# A minibinder against bacterial 3-dehydroquinate dehydratase

The site on bacterial 3-dehydroquinate dehydratase posed a mixed chemical problem. Aromatic rings lay among amides, charged side chains and the backbone of a β-strand, so a binder had to cover nonpolar surface while leaving polar groups with hydrogen-bond partners. All structures and binding outcomes described here were computed, not measured.

Target sequence: MKSNYIIINGPNLNLLGIREPEIYGKEGFNEYFLSLKKKFPEIYLNYYQSNHEGDLIDKLHEIGFRYQGIIINPGAYTHYSYAIADALKAIETPAVEVHISDIDQREEFRKISVTGVNCIHMIKGKGLAGYQEALEFLLKNKP

Starting binder sequence: MLSDEEVKELFLMFYLEEEYEEFKELGGPEAFREFMEERGYKPGSLNDQQRYFKEFFEYARRRQ

Structure prediction before any mutation:
């Protein structure tokens, strides 16, 4: 039986690869995601993105008792969404938090992850490869 | 135009296999392609596809 994993991207992360930052290369998130699915044919890997806090919370509730792992990049909500932090705490599915850039090298308020307190691991500063690393962490640490 | 298999592959990027059974009951890939065509929707980003399926379910369920 295949296990279910999901990538949840928060605000603005739907623009990865459109204005192409030098960090992400020519390949957008869409191509990266498809390549990731091919690398792990033994699992089901889903995708969700929203700019809206309530949508992210509702998605976490929807999948958080049925899925085996969550890879979440909450965008700016990382730094101040106690609501998303509470949702992560309330669900059973373990989550790994991902940041494409190294948030420790940015503004002081961006160094704090409110949402990460209720994740089992955090990966930062690895670009898109951080998503694969998060998935590998979840697969190694199956409940 | 997307094949039935391509529609299923896209669907399973956002939903589970058991939800695909409901999708088929609502008319499946053929109905979904018609839904997109009527609205001028084109294959696009993951976000576009996420939205198309969500809108399709809302549309199709109302017609039940």
């Amino acid at each position: 039986m295949k296990s279910n994993y999901i990538i949840i991207n928060g605000p603005n992360l739907n623009l990865l690869g459109i204005r192409e930052p030098e960090i992400y290369g020519k390949e957008g998130f869409n191509e990266y995601f498809l390549s990731l699915k091919k690398k792990f044919p033994e699992i089901y890997l889903n995708y969700y993105q929203s700019n809206h806090e309530g949508d992210l919370i509702d998605k976490l509730h929807e999948i958080g008792f049925r899925y085996q792992g969550i890879i979440i990049n909450p965008g700016a909500y990382t730094h101040y969404s106690y609501a998303i932090a509470d949702a992560l705490k309330a669900i059973e599915t373990p989550a790994v938090e991902v940041h494409i850039s190294d948030i420790d090298q940015r503004e002081e308020f961006r160094k704090i992850s409110v949402t990460g307190v209720n994740c089992i691991h955090m990966i930062k500063g690895k670009g898109l490869a951080g998503y694969q690393e998060a998935l590998e962490f979840l697969l190694k640490n199956k409940p | 135009m997307l094949s039935d298999e391509e529609v299923k592959e896209l669907f399973l990027m956002f939903y589970l296999e058991e939800e695909y059974e409901e999708f088929k009951e609502l008319g499946g890939p053929e109905a979904f392609r018609e839904f997109m065509e009527e609205r001028g929707y084109k294959p696009g980003s993951l976000n576009d596809q996420q939205r198309y399926f969500k809108e399709f379910f809302e549309y199709a369920r109302r017609r039940q």

In the starting model, the first helix of the 64-residue binder made backbone hydrogen bonds to target Asn46 and Tyr47. The following loop and second helix lay near target Tyr44, Arg66 and Tyr67, while the fourth helix reached Phe33 and Gln49. Each round tested a substitution against the current lead, initially the starting design.

## The fourth helix and the loop after helix 1

In round 1, L46N was predicted to bind much more weakly. Binder Leu46, in helix 4, had rested against target Asn30, Phe33 and Tyr47, with a backbone hydrogen bond to Asn30. The variant could not be placed reliably on the target. Asparagine resembles leucine in shape, but its polar amide probably suited the aromatic patch poorly.

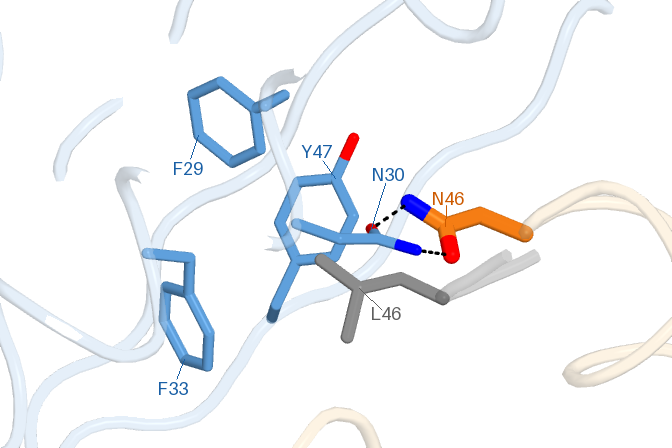
L46N is shown with the old side chain in gray, the new one in orange, and target Phe29, Asn30, Phe33 and Tyr47 in blue. Throughout, dashed lines are the polar contacts of just the one model drawn; the text follows the consensus of the predictions, so the two can differ.

Round 2 tried L46Y, which was also predicted to bind far more weakly. No dependable binding arrangement emerged. Tyrosine offers ample nonpolar surface, but its long, rigid side chain may not have fitted where leucine had.

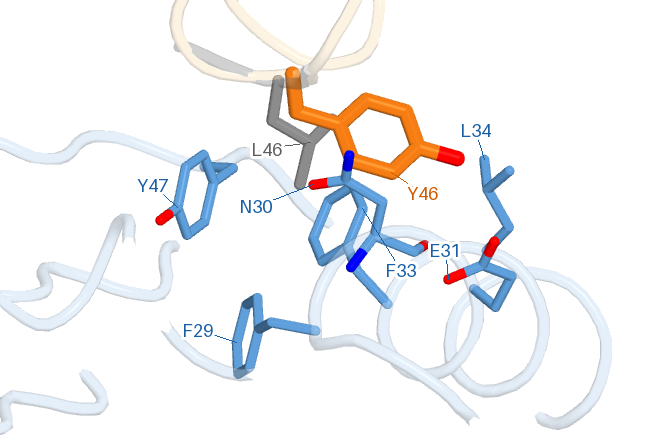
The L46Y variant is laid onto the earlier pose, near target Asn30, Phe33, Leu34 and Tyr47.

With L16Q in round 3, predicted binding was essentially unchanged, and the substitution was not kept. Binder Leu16, in the loop, had touched target Asn4 and Tyr67. Glutamine instead lay against target Tyr44 and hydrogen-bonded to Lys37, Asn46 and the backbone of Leu45.

The whole binder shifted. Its Leu12 backbone exchanged target Asn46 for Lys37, its Glu9 reached target Leu34, and its Met13 gained target Asn30 while losing Lys37 and the backbone bond to Tyr47. Gains and losses apparently balanced.

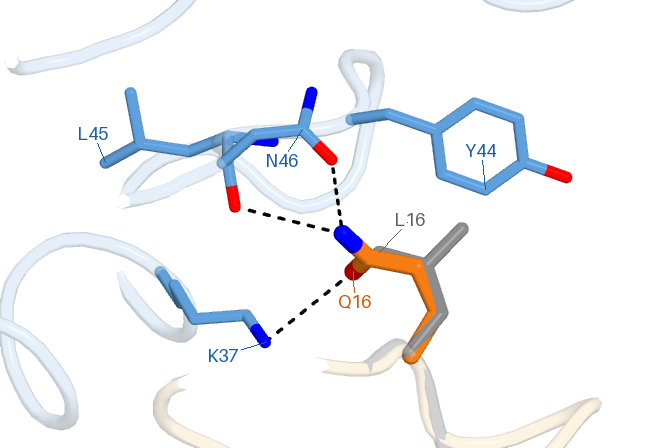
L16Q is shown with the old binder laid onto the new pose, beside target Lys37, Tyr44, Leu45 and Asn46.

The round 4 variant, Q50Y, was predicted to bind much more weakly. Binder Gln50, in helix 4, had lain against target Tyr48 and hydrogen-bonded to the backbone of Gln49. Tyrosine left the binder's placement uncertain, perhaps because a ring could not reproduce the flexible amide's bonding geometry.

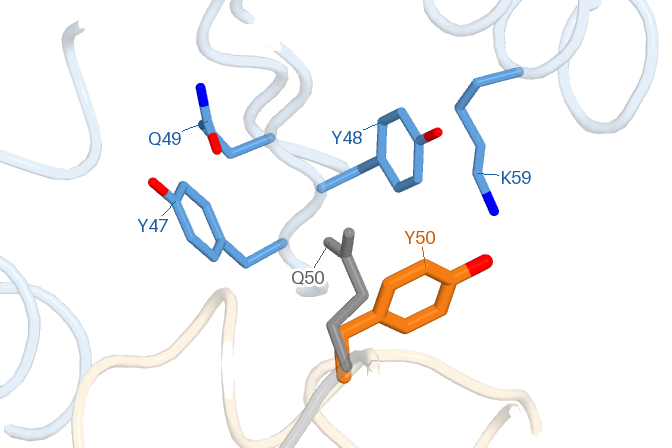
Q50Y is shown with target Tyr47, Tyr48, Gln49 and Lys59.

Round 5 introduced L16N, and predicted binding fell sharply. Leucine's packing with target Asn4 and Tyr67 gave way to an unreliable model. Asparagine is one methylene shorter than glutamine, so it may have sacrificed nonpolar contact without reaching the partners that glutamine had found.

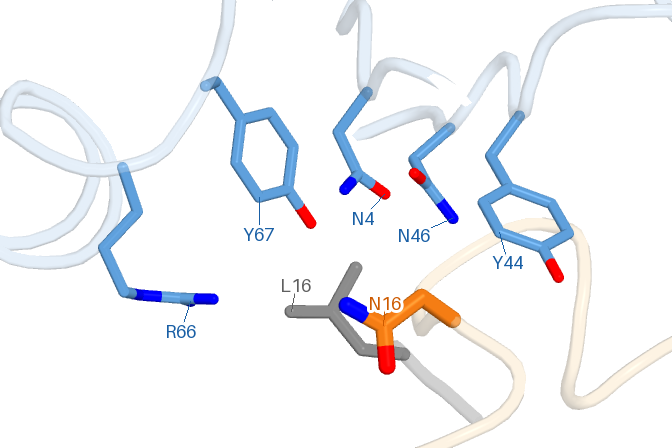
L16N appears among target Asn4, Tyr44, Asn46, Arg66 and Tyr67.

## The first and second helices

In round 6, E19Y was predicted to bind more weakly. Binder Glu19, in helix 2, had sat close to the like charge of target Glu62. Removing such a repulsion often helps, but the tyrosine variant yielded no trustworthy pose to interpret.

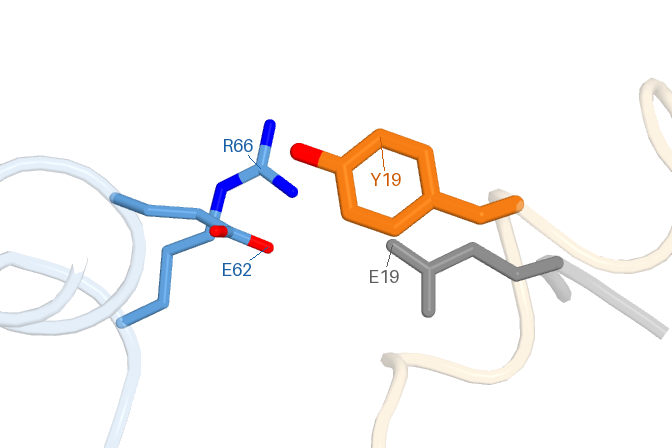
E19Y is drawn beside target Glu62 and Arg66.

E19W, in round 7, was predicted to bind about as tightly as the current lead and was set aside. Tryptophan replaced the charge repulsion with packing against target Glu62. Neutralizing this position was evidently not enough, and the contacts did not explain why the two aromatic residues differed.

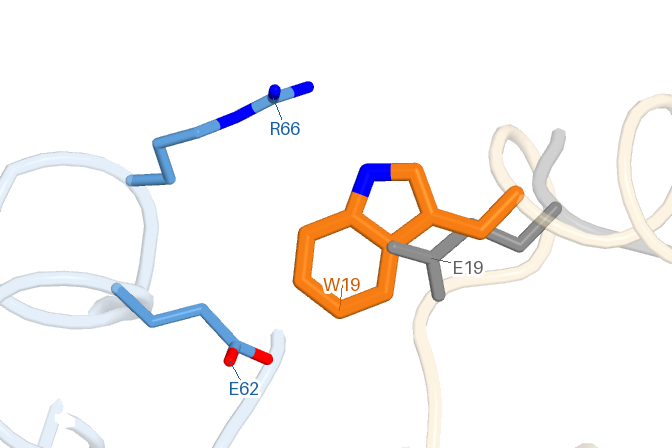
E19W is drawn beside target Glu62 and Arg66.

Round 8 tested L12K, giving a variant predicted to bind far more weakly. Binder Leu12, in helix 1, had made a backbone hydrogen bond to target Asn46, whereas the lysine variant had no reliable placement. Because lysine has the same backbone groups, the effect may have been indirect, with leucine helping to position the helix.

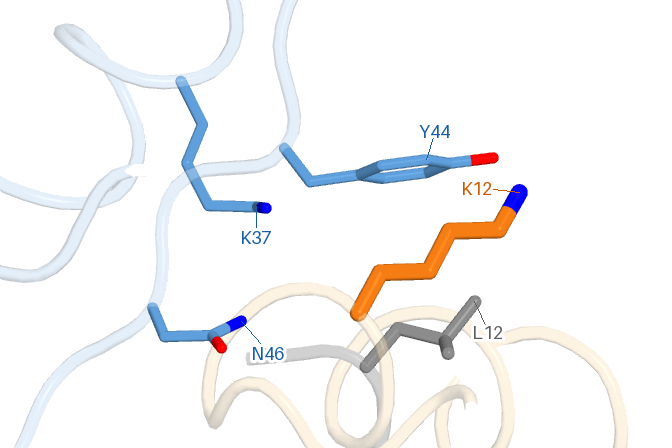
The L12K variant is laid onto the earlier pose, near target Lys37, Tyr44 and Asn46.

## Neighboring positions on helix 4

The L46F variant of round 9 was predicted to bind much more weakly. It gave no credible pose in place of leucine's fit against target Phe33 and Tyr47. Since phenylalanine is fully nonpolar, this result, together with asparagine and tyrosine, suggested that the patch selected for shape as well as hydrophobicity.

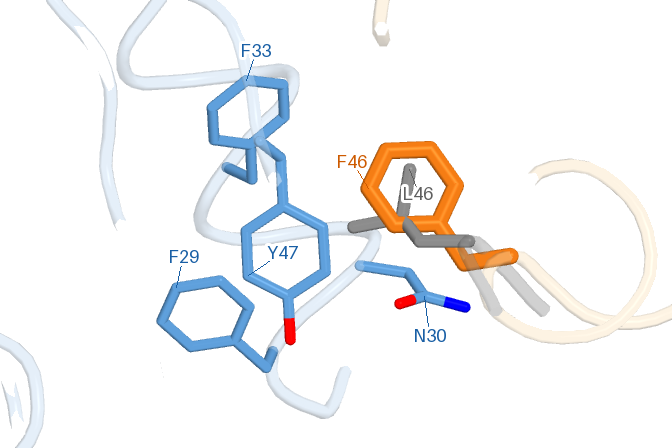
L46F is shown with target Phe29, Asn30, Phe33 and Tyr47.

In round 10, N47H left predicted binding about the same and was not retained. Binder Asn47 had both touched and hydrogen-bonded to target Gln49. Histidine leaned on target Asn14 instead, in what appeared to be an even trade.

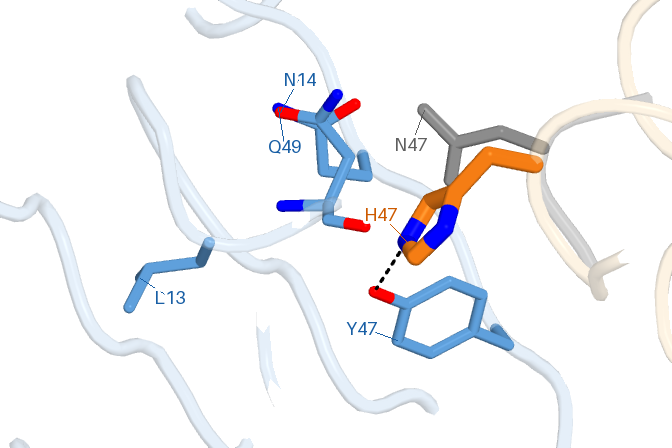
N47H appears with target Leu13, Asn14, Tyr47 and Gln49.

In round 11, N47T was predicted to bind more tightly and became the current lead. Threonine preserved the packing and hydrogen bond with target Gln49 while adding contact with Asn14. Its compact side chain carries both a hydroxyl and a methyl group, which plausibly let it serve both neighbors.

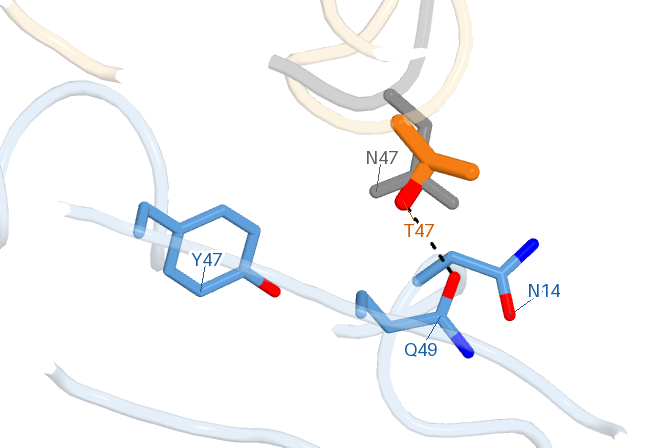
N47T appears with target Asn14, Tyr47 and Gln49.

## The end of helix 1 and the adjoining loop

Round 12 added L16R, and the variant was predicted to bind far more weakly than the new lead. Leucine had nestled against target Asn4 and Tyr67, but the arginine complex could not be modelled with confidence. A long cationic side chain may have been hard to accommodate near target Arg66.

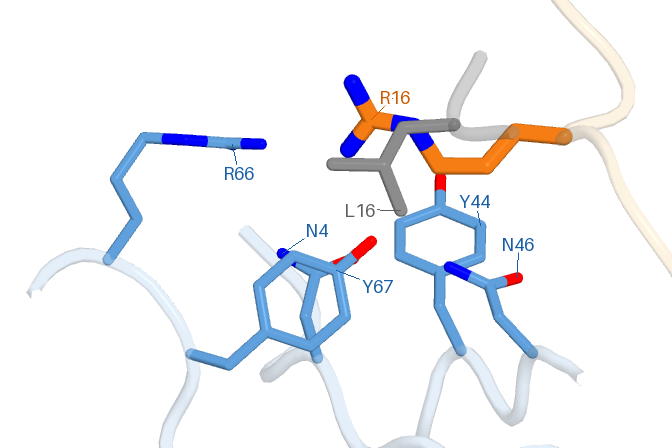
L16R is drawn among target Asn4, Tyr44, Asn46, Arg66 and Tyr67.

M13N, in round 13, was predicted to bind more tightly and was carried forward with N47T. Binder Met13, in helix 1, had spread across target Phe33, Leu34 and Lys37. Asparagine kept the Phe33 contact and the backbone-to-backbone bond with target Tyr47, gave up Leu34, and hydrogen-bonded to Lys37. That polar interaction probably outweighed the lost packing.

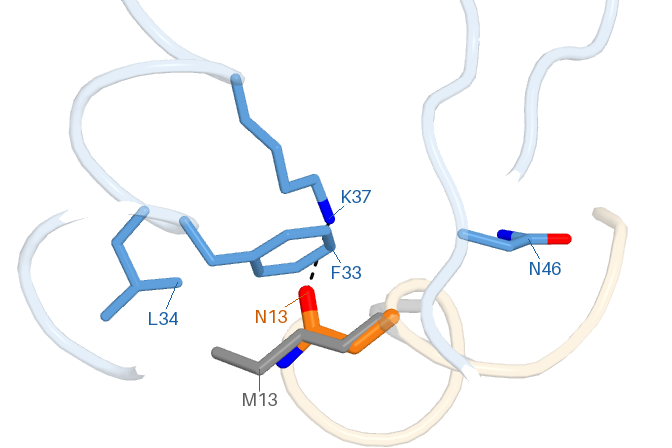
M13N is shown with target Phe33, Leu34, Lys37 and Asn46.

## Contacts around the target's tyrosines

After Q50S in round 14, the binder was predicted to bind much more weakly. Serine only grazed target Tyr48 and lacked glutamine's hydrogen bond to the Gln49 backbone. A backbone bond from binder Tyr15 to target Asn46 also disappeared. Taken with Q50Y, this implied a need for both glutamine's reach and its amide.

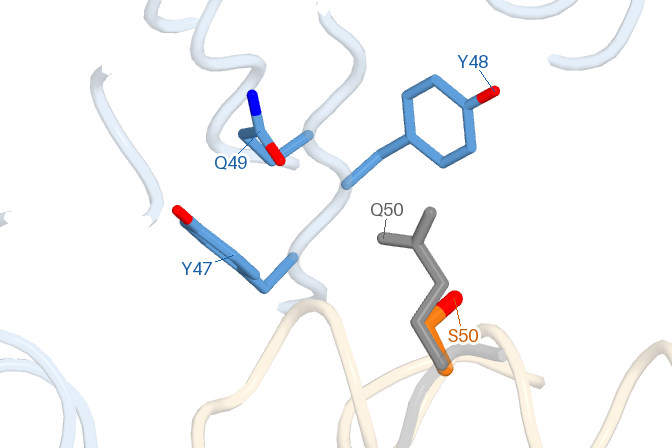
Q50S is shown beside target Tyr47, Tyr48 and Gln49.

Round 15 brought E17P, which was predicted to bind more tightly and joined the current lead. Binder Glu17, at the start of helix 2, had by then made only marginal contact with target Tyr44, whereas proline settled against it. Proline pairs well with aromatic rings and is readily accommodated at the beginning of a helix, so packing and backbone rigidity may both have contributed.

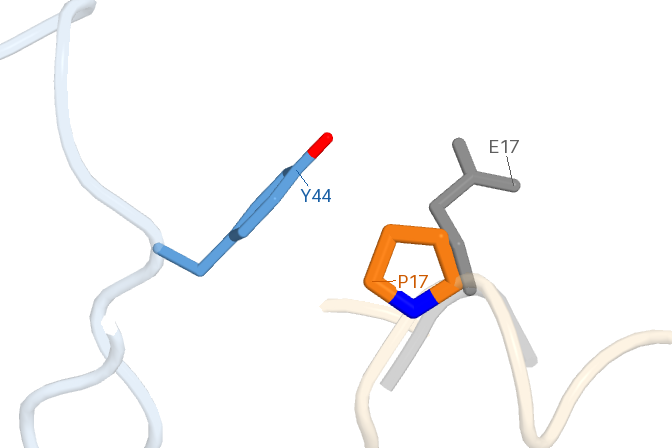
E17P is drawn next to target Tyr44.

In round 16, L16Y was predicted to bind far more weakly. Tyrosine kept contact with target Asn4 but exchanged Tyr67 for Arg66. Binder Gly44 gained a backbone hydrogen bond to target Asn30, while binder Tyr15 lost its bond to target Asn46. The larger ring may have disturbed the seating of the loop.

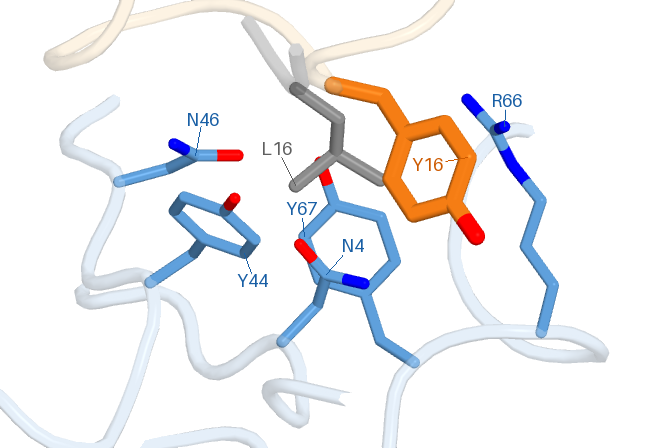
L16Y appears among target Asn4, Tyr44, Asn46, Arg66 and Tyr67.

## The interface as a whole

The best design, M13N+E17P+N47T, was predicted to bind much more tightly than the start, and its interface was modelled with confidence.

Final binder sequence: MLSDEEVKELFLNFYLPEEYEEFKELGGPEAFREFMEERGYKPGSLTDQQRYFKEFFEYARRRQ

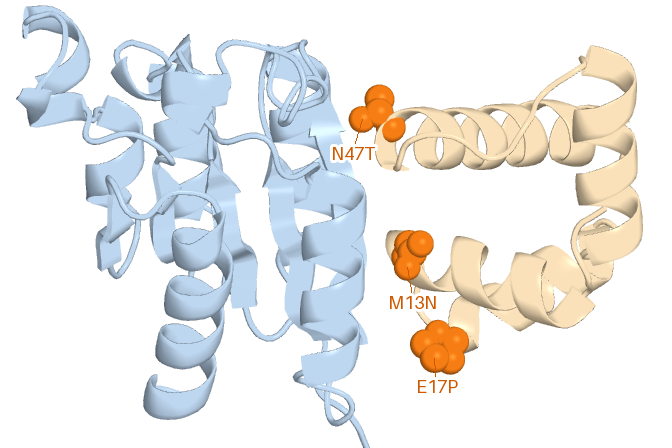
The final complex is shown with the target in pale blue, the binder in pale orange, and the M13N+E17P+N47T side chains as orange spheres.

The predictions favored a binder that hydrogen-bonded through its backbone at positions 12, 13 and 15 to target Asn46 and Tyr47, with closely fitted side chains on either side. On the binder, they favored leucine at 46 for the aromatic patch, glutamine at 50 for target Tyr48 and Gln49, and keeping leucine at 12 and 16. Glutamine was tolerated at 16, with a shifted pose.

Compact side chains supplied the predicted gains: asparagine at binder position 13 to bond with target Lys37, proline at 17 against target Tyr44, and threonine at 47 against target Asn14. Threonine's contacts with Gln49 were absent from the final model, making them the less certain part of its role.

The predictions disfavored aromatic rings at binder positions 16, 46 and 50, positive charge at 12 and 16, asparagine at 16 and 46, and serine at 50. They also gave no reason to put an aromatic residue in place of binder Glu19, which in the final model formed a salt bridge with target Arg66 despite remaining close to Glu62.